The target is a polyketide synthase dehydratase domain-containing protein from Lentisphaerota, possibly a single domain of it: MKMNECVSIIGEELRSRIAGLRQTGEGEYSCTMDFDPAFRGFEGHFEGNPIVPGVCLIETARVAAETILGKSLETLIVTNCRFRRPVMASEQAAVKIRLQKLEETRWKVKADIRVGNDICAQLQLKAAEL

The starting design is an 83-residue minibinder: MIKELIEKIKEVAGEFSSIEELLLPFKDYIDLFPFTKDKDGKLVVDKSKVGDQRLTMELDENKKVSITIELGDEVYEFEVTLN

Backbone model:
């Protein structure tokens, strides 16, 4: 499988797991994501100890933004993506998204990913509409 | 270990056309979390280093991606060119 095909599969796996998407304020949204054991992002990561890859948490932010906007996005910048706690298999992640439209076809996406009260990842993206 | 990941990214970057594609090799090696191995070779989180890692990536108009990885006190900066 080529690397681009693997990225597309992970993106679709994430998109299908977004639930409960709702607007919580001006430019603010929340949803949940269940990383059930069938999530293909666990393949090879790691045998006997499935942990959501940190890169899948970055991709969660992009895919959530795409779902909110109804538009395809390409990431231009990942800013200060901080990982504080892994998300384990079968945990439910709470995702908070803040969107800010920049000039033309560009967006700033701020994402906060938590399990319960534990911060798992915090990041910013700048992305362009495709 | 992190240096090996960096060299692998540099080797394969020219095969990719996006940051999303470039992120996938990070998955295949050490995740961005601070893992260590126990005596049985199984990966466990190094709790003494949790929260000390950061990633910044910036794609410019020339297909160059500037990458900064921070792991505790260590800072690694490098640049790759996409296809």
């Amino acid at each position: 499988m080529k690397m681009n095909e693997c990225v597309s599969i992970i993106g679709e796996e994430l998109r299908s797991r977004i639930a409960g998407l709702r607007q919580t304020g001006e430019g603010e949204y929340s949803c949940t994501m269940d990383f059930d054991p069938a999530f293909r992002g666990f393949e090879g990561h790691f045998e006997g100890n499935p942990i959501v890859p940190g890169v899948c948490l970055i991709e969660t932010a992009r895919v959530a933004a795409e779902t909110i906007l109804g538009k395809s996005l390409e990431t231009l910048i990942v800013t200060n993506c901080r990982f504080r706690r892994p998300v384990m298999a079968s945990e439910q992640a709470a995702v908070k998204i803040r969107l800010q439209k920049l000039e033309e076809t560009r967006w700033k996406v701020k994402a906060d990913i938590r399990v319960g009260n534990d911060i798992c990842a915090q990041l910013q993206l700048k992305a362009a509409e495709l | 270990m992190i240096k090996e990941l960096i060299e692998k990214i540099k080797e394969v970057a020219g095969e990719f056309s996006s940051i999303e594609e470039l992120l996938l090799p990070f998955k295949d090696y050490i995740d961005l979390f601070p893992f260590t191995k126990d005596k049985d070779g199984k990966l466990v989180v190094d709790k003494s280093k949790v929260g000390d890692q950061r990633l910044t990536m910036e794609l410019d108009e020339n297909k160059k991606v500037s990458i900064t990885i921070e792991l505790g006190d260590e800072v690694y900066e490098f640049e790759v060119t996409l296809n």

The target site includes a strand from Glu74 to Phe83, which pairs with the binder's third strand. Nearby target helices present Met3, Val7 and Arg62 to the binder's second helix, while loops supply His45, Phe46 and Pro86. All structures and binding outcomes here are computed, not measured. Replacements are always in the binder, and each mutant is built on and compared with the current lead, initially the starting design.

Mutant 1, Asp31 to Gln with Met57 to Asp, is predicted to bind far worse. Asp31 hydrogen-bonds to target His45 and Gly54, and Met57 lies against target Val78. The mutant cannot be placed reliably. A charge beside valine is plausibly costly, but either replacement could be responsible.

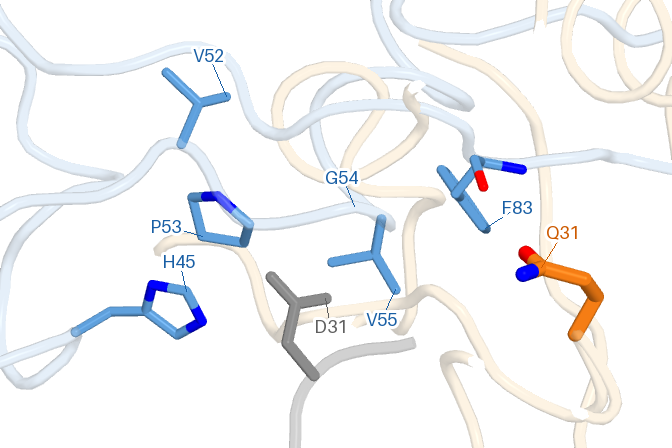
Asp31 to Gln is overlaid on the earlier pose near target His45 and Gly54, with the old side chain gray, the new orange and target residues blue. Each close-up shows one of several predicted models, with close polar atoms joined by dashes; the text counts only contacts that most of the models share.

Mutant 2 combines Glu20 to Tyr, Val50 to Leu and Leu55 to Ile, and predicted affinity decreases. Glu20 forms a salt bridge with target Arg62, while Val50 and Leu55 meet target Arg84 and Cys81. The new contacts are uncertain, though neutral tyrosine cannot preserve that bridge.

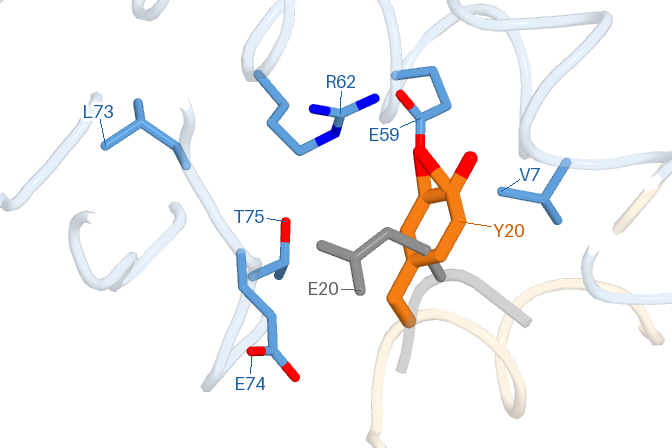
Glu20 to Tyr is shown with target Glu59, Arg62 and Thr75.

Mutant 3, carrying Lys27 to Leu, Leu55 to Tyr and Leu59 to Ile, underperforms in silico. Lys27 hydrogen-bonds to the backbone of target Glu43, and both original leucines pair with the target strand. Losing the lysine's amine may matter, but no dependable model of the complex emerges.

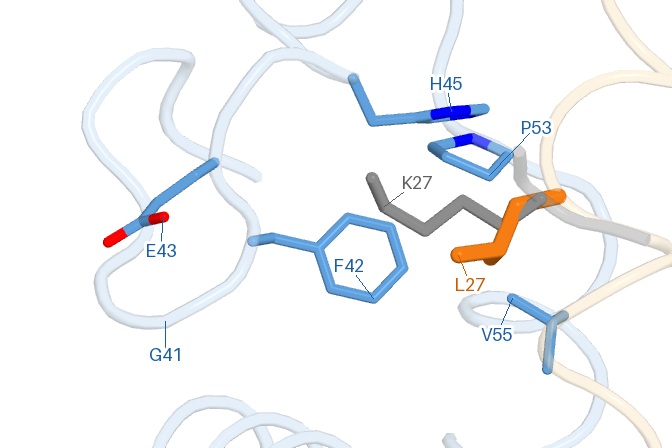
Lys27 to Leu appears beside target Gly41, Glu43 and Pro53.

Mutant 4, Thr56 to Asn with Met57 to Leu, is predicted to bind better and becomes the current lead. Both strand positions keep their partners, target Asn80 and Val78 respectively, and some contacts elsewhere disappear. Leucine may fit the valine better, but the contacts do not explain the gain.

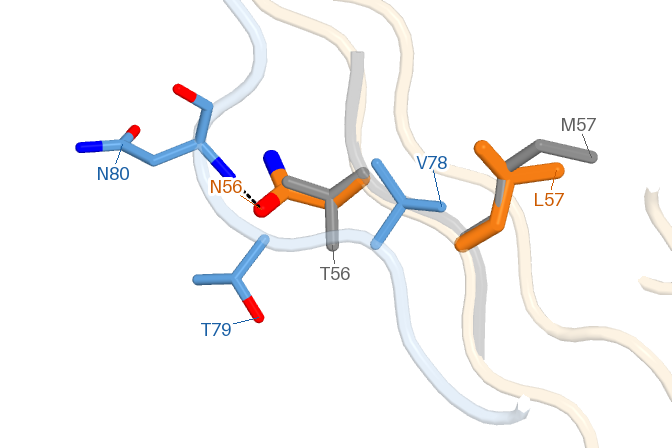
Thr56 to Asn and Met57 to Leu are shown with target Val78, Thr79 and Asn80.

In mutant 5, Asp31 to Ala and Phe33 to Tyr leave predicted affinity about the same, so neither is kept. Position 31 loses contacts that are already marginal in this lead. The ring at 33 stays against target Phe83, trading target Arg85 and Pro86 for a hydrogen bond to Gly54. Gains and losses may cancel.

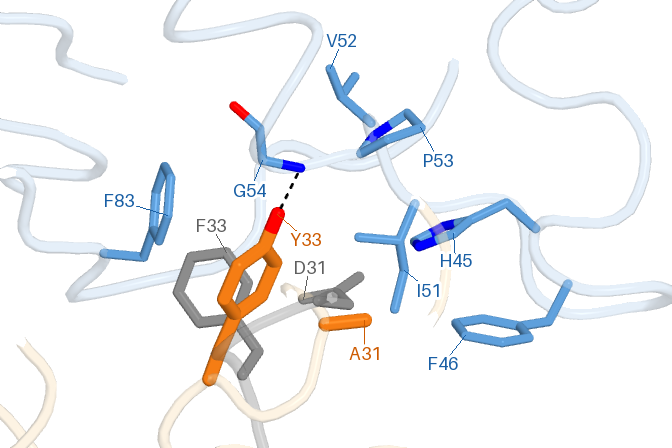
Asp31 to Ala and Phe33 to Tyr appear with target His45, Gly54 and Phe83.

With Val45 to Asn and Leu55 to Glu, mutant 6 shows a large decrease in predicted affinity. Val45 rests on target Pro86, and Leu55 pairs with target Cys81. The mutant's placement is unresolved, but polar groups probably suit these nonpolar neighbors poorly.

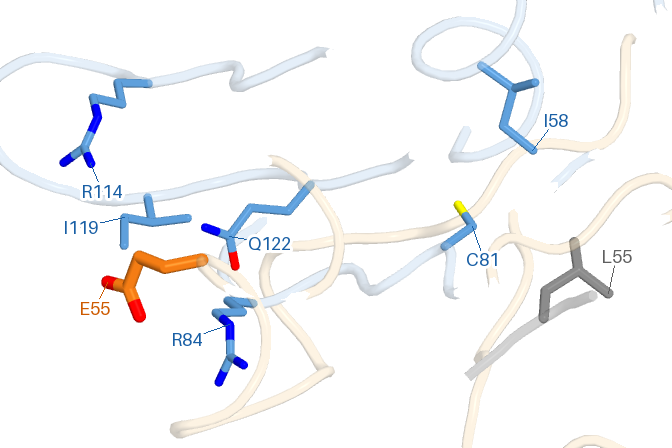
Leu55 to Glu is overlaid on the earlier pose near target Ile58 and Cys81.

Mutant 7 brings Glu20 to Asp, Pro34 to Met, Val45 to Leu and Asp52 to Tyr, and outperforms in silico, becoming the current lead. The shorter Asp20 keeps its bonds to target Arg62 and Thr75 while drawing away from target Glu59, perhaps easing repulsion. Leu45 retains contact with target Pro86, Met34 joins it there, and Tyr52 newly grazes target Phe83. No single replacement can be credited.

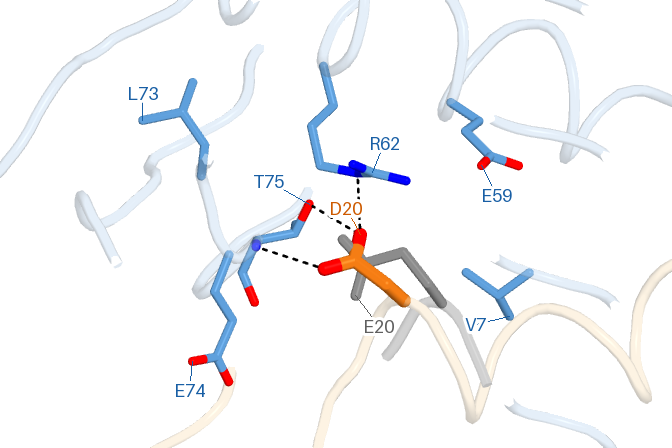
Glu20 to Asp is shown among target Glu59, Arg62 and Thr75.

Mutant 8, with Ser18 to Ile, Asp28 to Glu, Phe35 to Ile and Gly51 to Ala, is predicted to bind much worse. In the lead, Ser18 meets target Glu74, Gly51 skims target Phe83, and Asp28 and Phe35 engage the target's His45 and Phe46 loop. Disturbing that loop contact is one possible cause, although the new arrangement is uncertain.

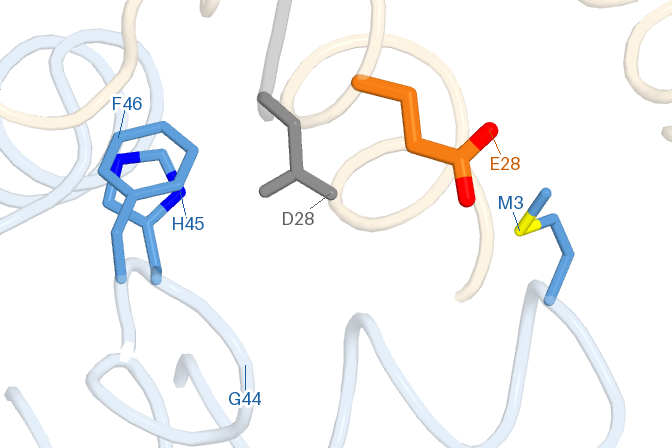
Asp28 to Glu is overlaid on the earlier pose beside target His45 and Phe46.

Mutant 9, Glu21 to Met with Ile30 to Leu, roughly ties in silico and is set aside. Met21 turns a glancing contact with target Val7 into a steady one, while Leu30 loses isoleucine's contact with target Phe83. These two helix changes may offset each other.

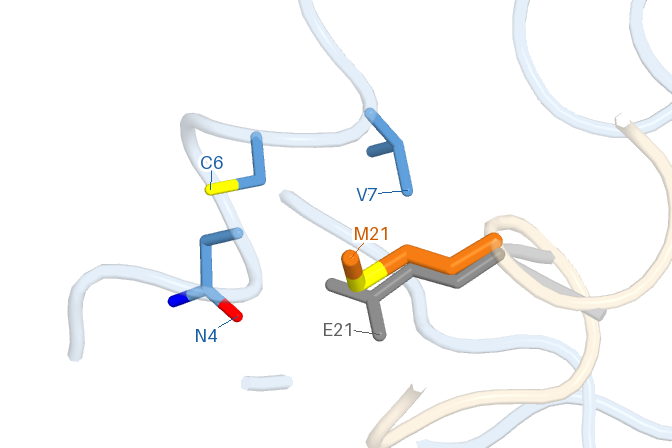
Glu21 to Met appears with target Asn4, Cys6 and Val7.

For mutant 10, Glu21 to Leu, Asp28 to Asn, Gln53 to Ile and Glu58 to Gln together decrease predicted affinity sharply. Glu21 only brushes the target, whereas Asp28, Gln53 and Glu58 engage target His45, Phe83 and Ile77 respectively. Asp28 is again a suspect, but there is no trustworthy structure to check.

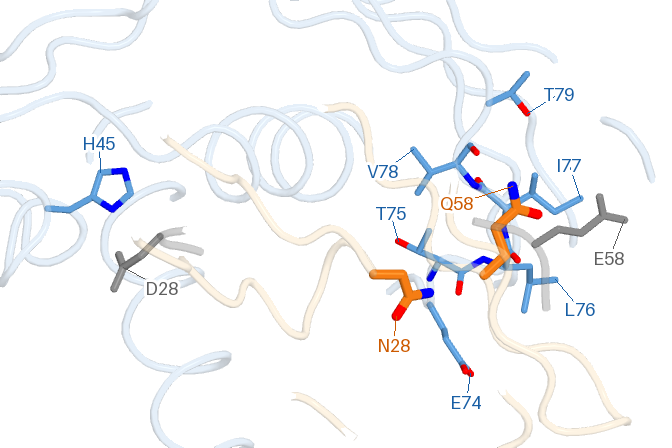
Asp28 to Asn and Glu58 to Gln are overlaid on the earlier pose with target His45 and Ile77.

Mutant 11, Val44 to Phe with Leu57 to Gln, greatly underperforms in silico. Position 44 loses a faint contact with target Asn49, and position 57 loses both backbone pairing and packing with target Val78. Together with mutant 1, this suggests that 57 needs a nonpolar side chain.

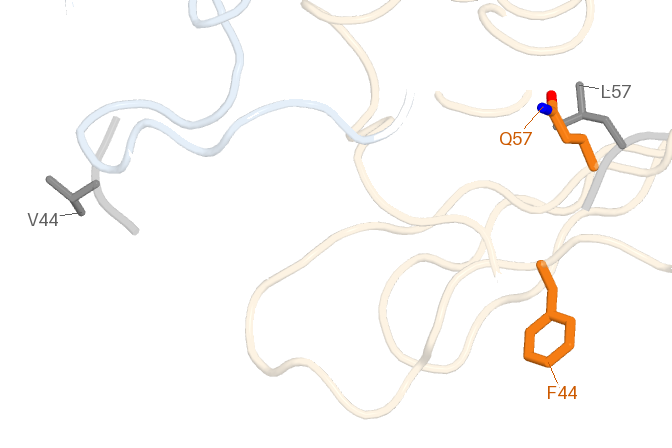
Val44 to Phe and Leu57 to Gln are shown with the old binder overlaid on the new pose.

Mutant 12 pairs Lys42 to Leu with Leu45 to Tyr and is predicted to bind worse. Position 42 has no lasting target contact either way. Tyr45 still meets target Pro86 and adds a hydrogen bond to target Arg84, but binder Asp28 and Phe35 lose contacts with the target's His45 and Phe46 loop. The larger ring may shift the binder, making a local gain costly elsewhere.

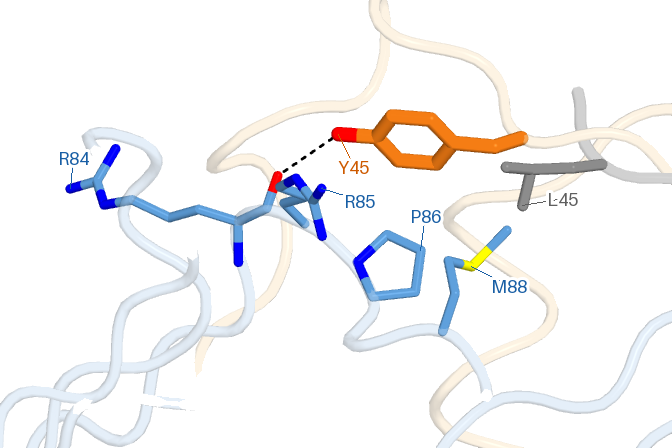
Leu45 to Tyr appears beside target Arg84, Arg85 and Pro86.

In mutant 13, Phe16 to Met, Ile30 to Arg, Lys42 to Thr and Asn56 to Leu greatly decrease predicted affinity. Position 16 stays on target Met3, 42 remains unengaged, and Arg30 adds a hydrogen bond to target Val52. However, Leu56 trades the bond to target Asn80 for contact with Thr79, and binder Asp28 releases target His45 and Phe46. These losses may dominate.

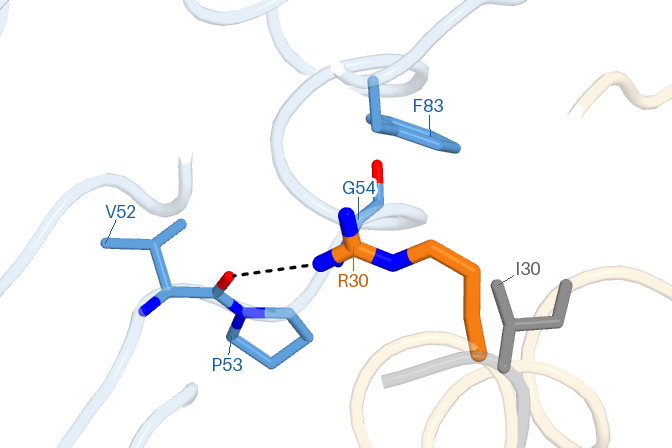
Ile30 to Arg is shown with target Val52, Gly54 and Phe83.

Mutant 14 carries Pro25 to Ala, Gln53 to Leu and Arg54 to Glu, and predicted affinity increases, making it the current lead. Where Arg54 puts a positive charge near target Arg82, Glu54 forms a salt bridge, still hydrogen-bonding to target Asn80. Ala25 gains contact with target Met3, and Leu53 keeps the pairing with target Phe83. Charge reversal is an attractive explanation, though it is not tested alone.

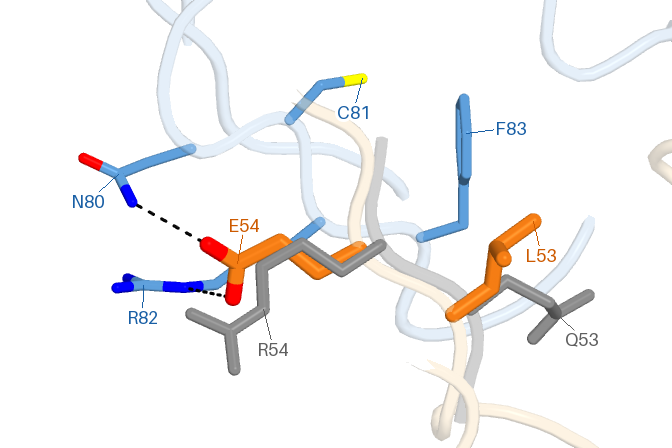
Arg54 to Glu and Gln53 to Leu appear with target Asn80, Arg82 and Phe83.

Mutant 15, with Leu24 to Trp, Leu43 to Ile and Val50 to Arg, is predicted to bind far worse. Trp24 occupies much the same patch as leucine, around target Val7 and Ile10, but binder Asp20 loses some contact with target Arg62 and Thr75, as if the bulk displaces the helix. Position 43 also loses its backbone bond to target Asn49, and 50 leaves target Arg85 and Pro86.

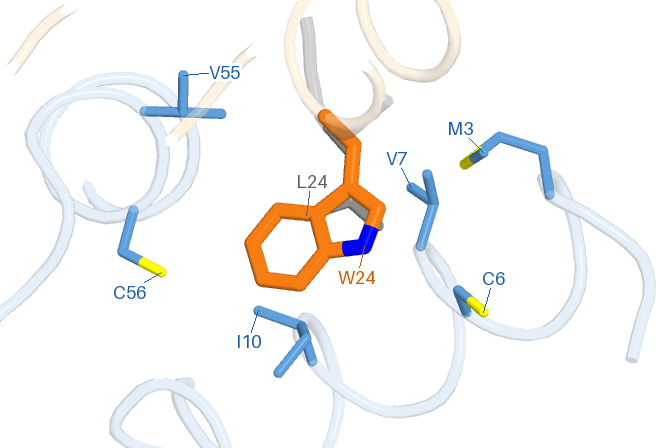
Leu24 to Trp is shown among target Met3, Val7, Ile10 and Cys56.

Mutant 16 combines Glu21 to Thr, Ala25 to Phe, Asp28 to Val and Glu54 to Tyr, and underperforms by a wide margin in silico. Positions 21 and 25 keep their partners. Val28 touches target Phe46 instead of bonding to His45, and Tyr54 lacks the salt bridge to target Arg82. Removing these two acids plausibly contributes.

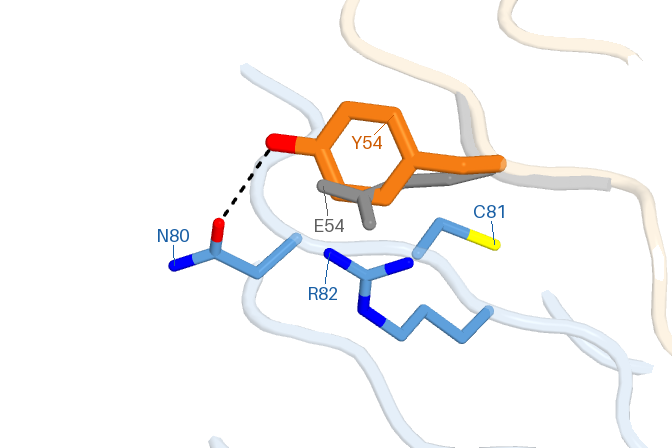
Glu54 to Tyr appears beside target Asn80, Cys81 and Arg82.

The best design, predicted to bind far better than the start, is mutant 14, which also inherits the replacements of mutants 4 and 7: MIKELIEKIKEVAGEFSSIDELLLAFKDYIDLFMFTKDKDGKLVLDKSKVGYLELNLELDENKKVSITIELGDEVYEFEVTLN

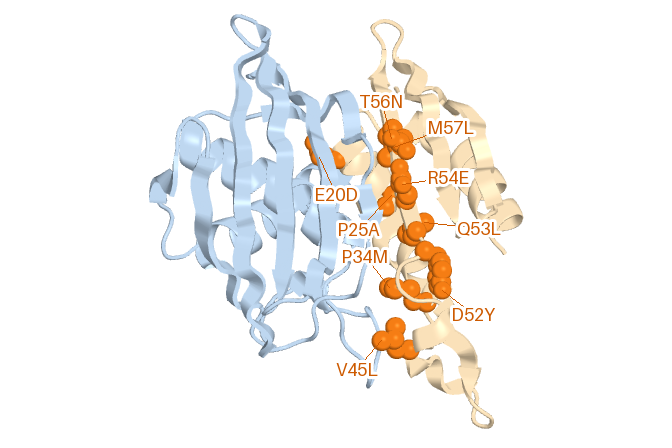
The final complex shows the target in pale blue and the binder in pale orange, with side chains changed from the start as orange spheres.

The predictions favor a binder whose residues 53 to 59 pair with the target strand, with nonpolar Leu57 against target Val78, Asn56 bonding to target Asn80, and an acid at 54 facing target Arg82. On the binder's helix, they favor Asp20 for target Arg62 and Thr75, Asp28 for target His45, and moderately sized Leu24 against target Val7 and Ile10. Hydrophobic binder residues Phe35, Leu43 and Leu45 cover target Phe46 and Pro86.

The models argue against polar side chains at binder positions 55 and 57, large rings at 24 and 45, and replacing Asp28. Because every mutant carries several replacements, each of these preferences remains an inference.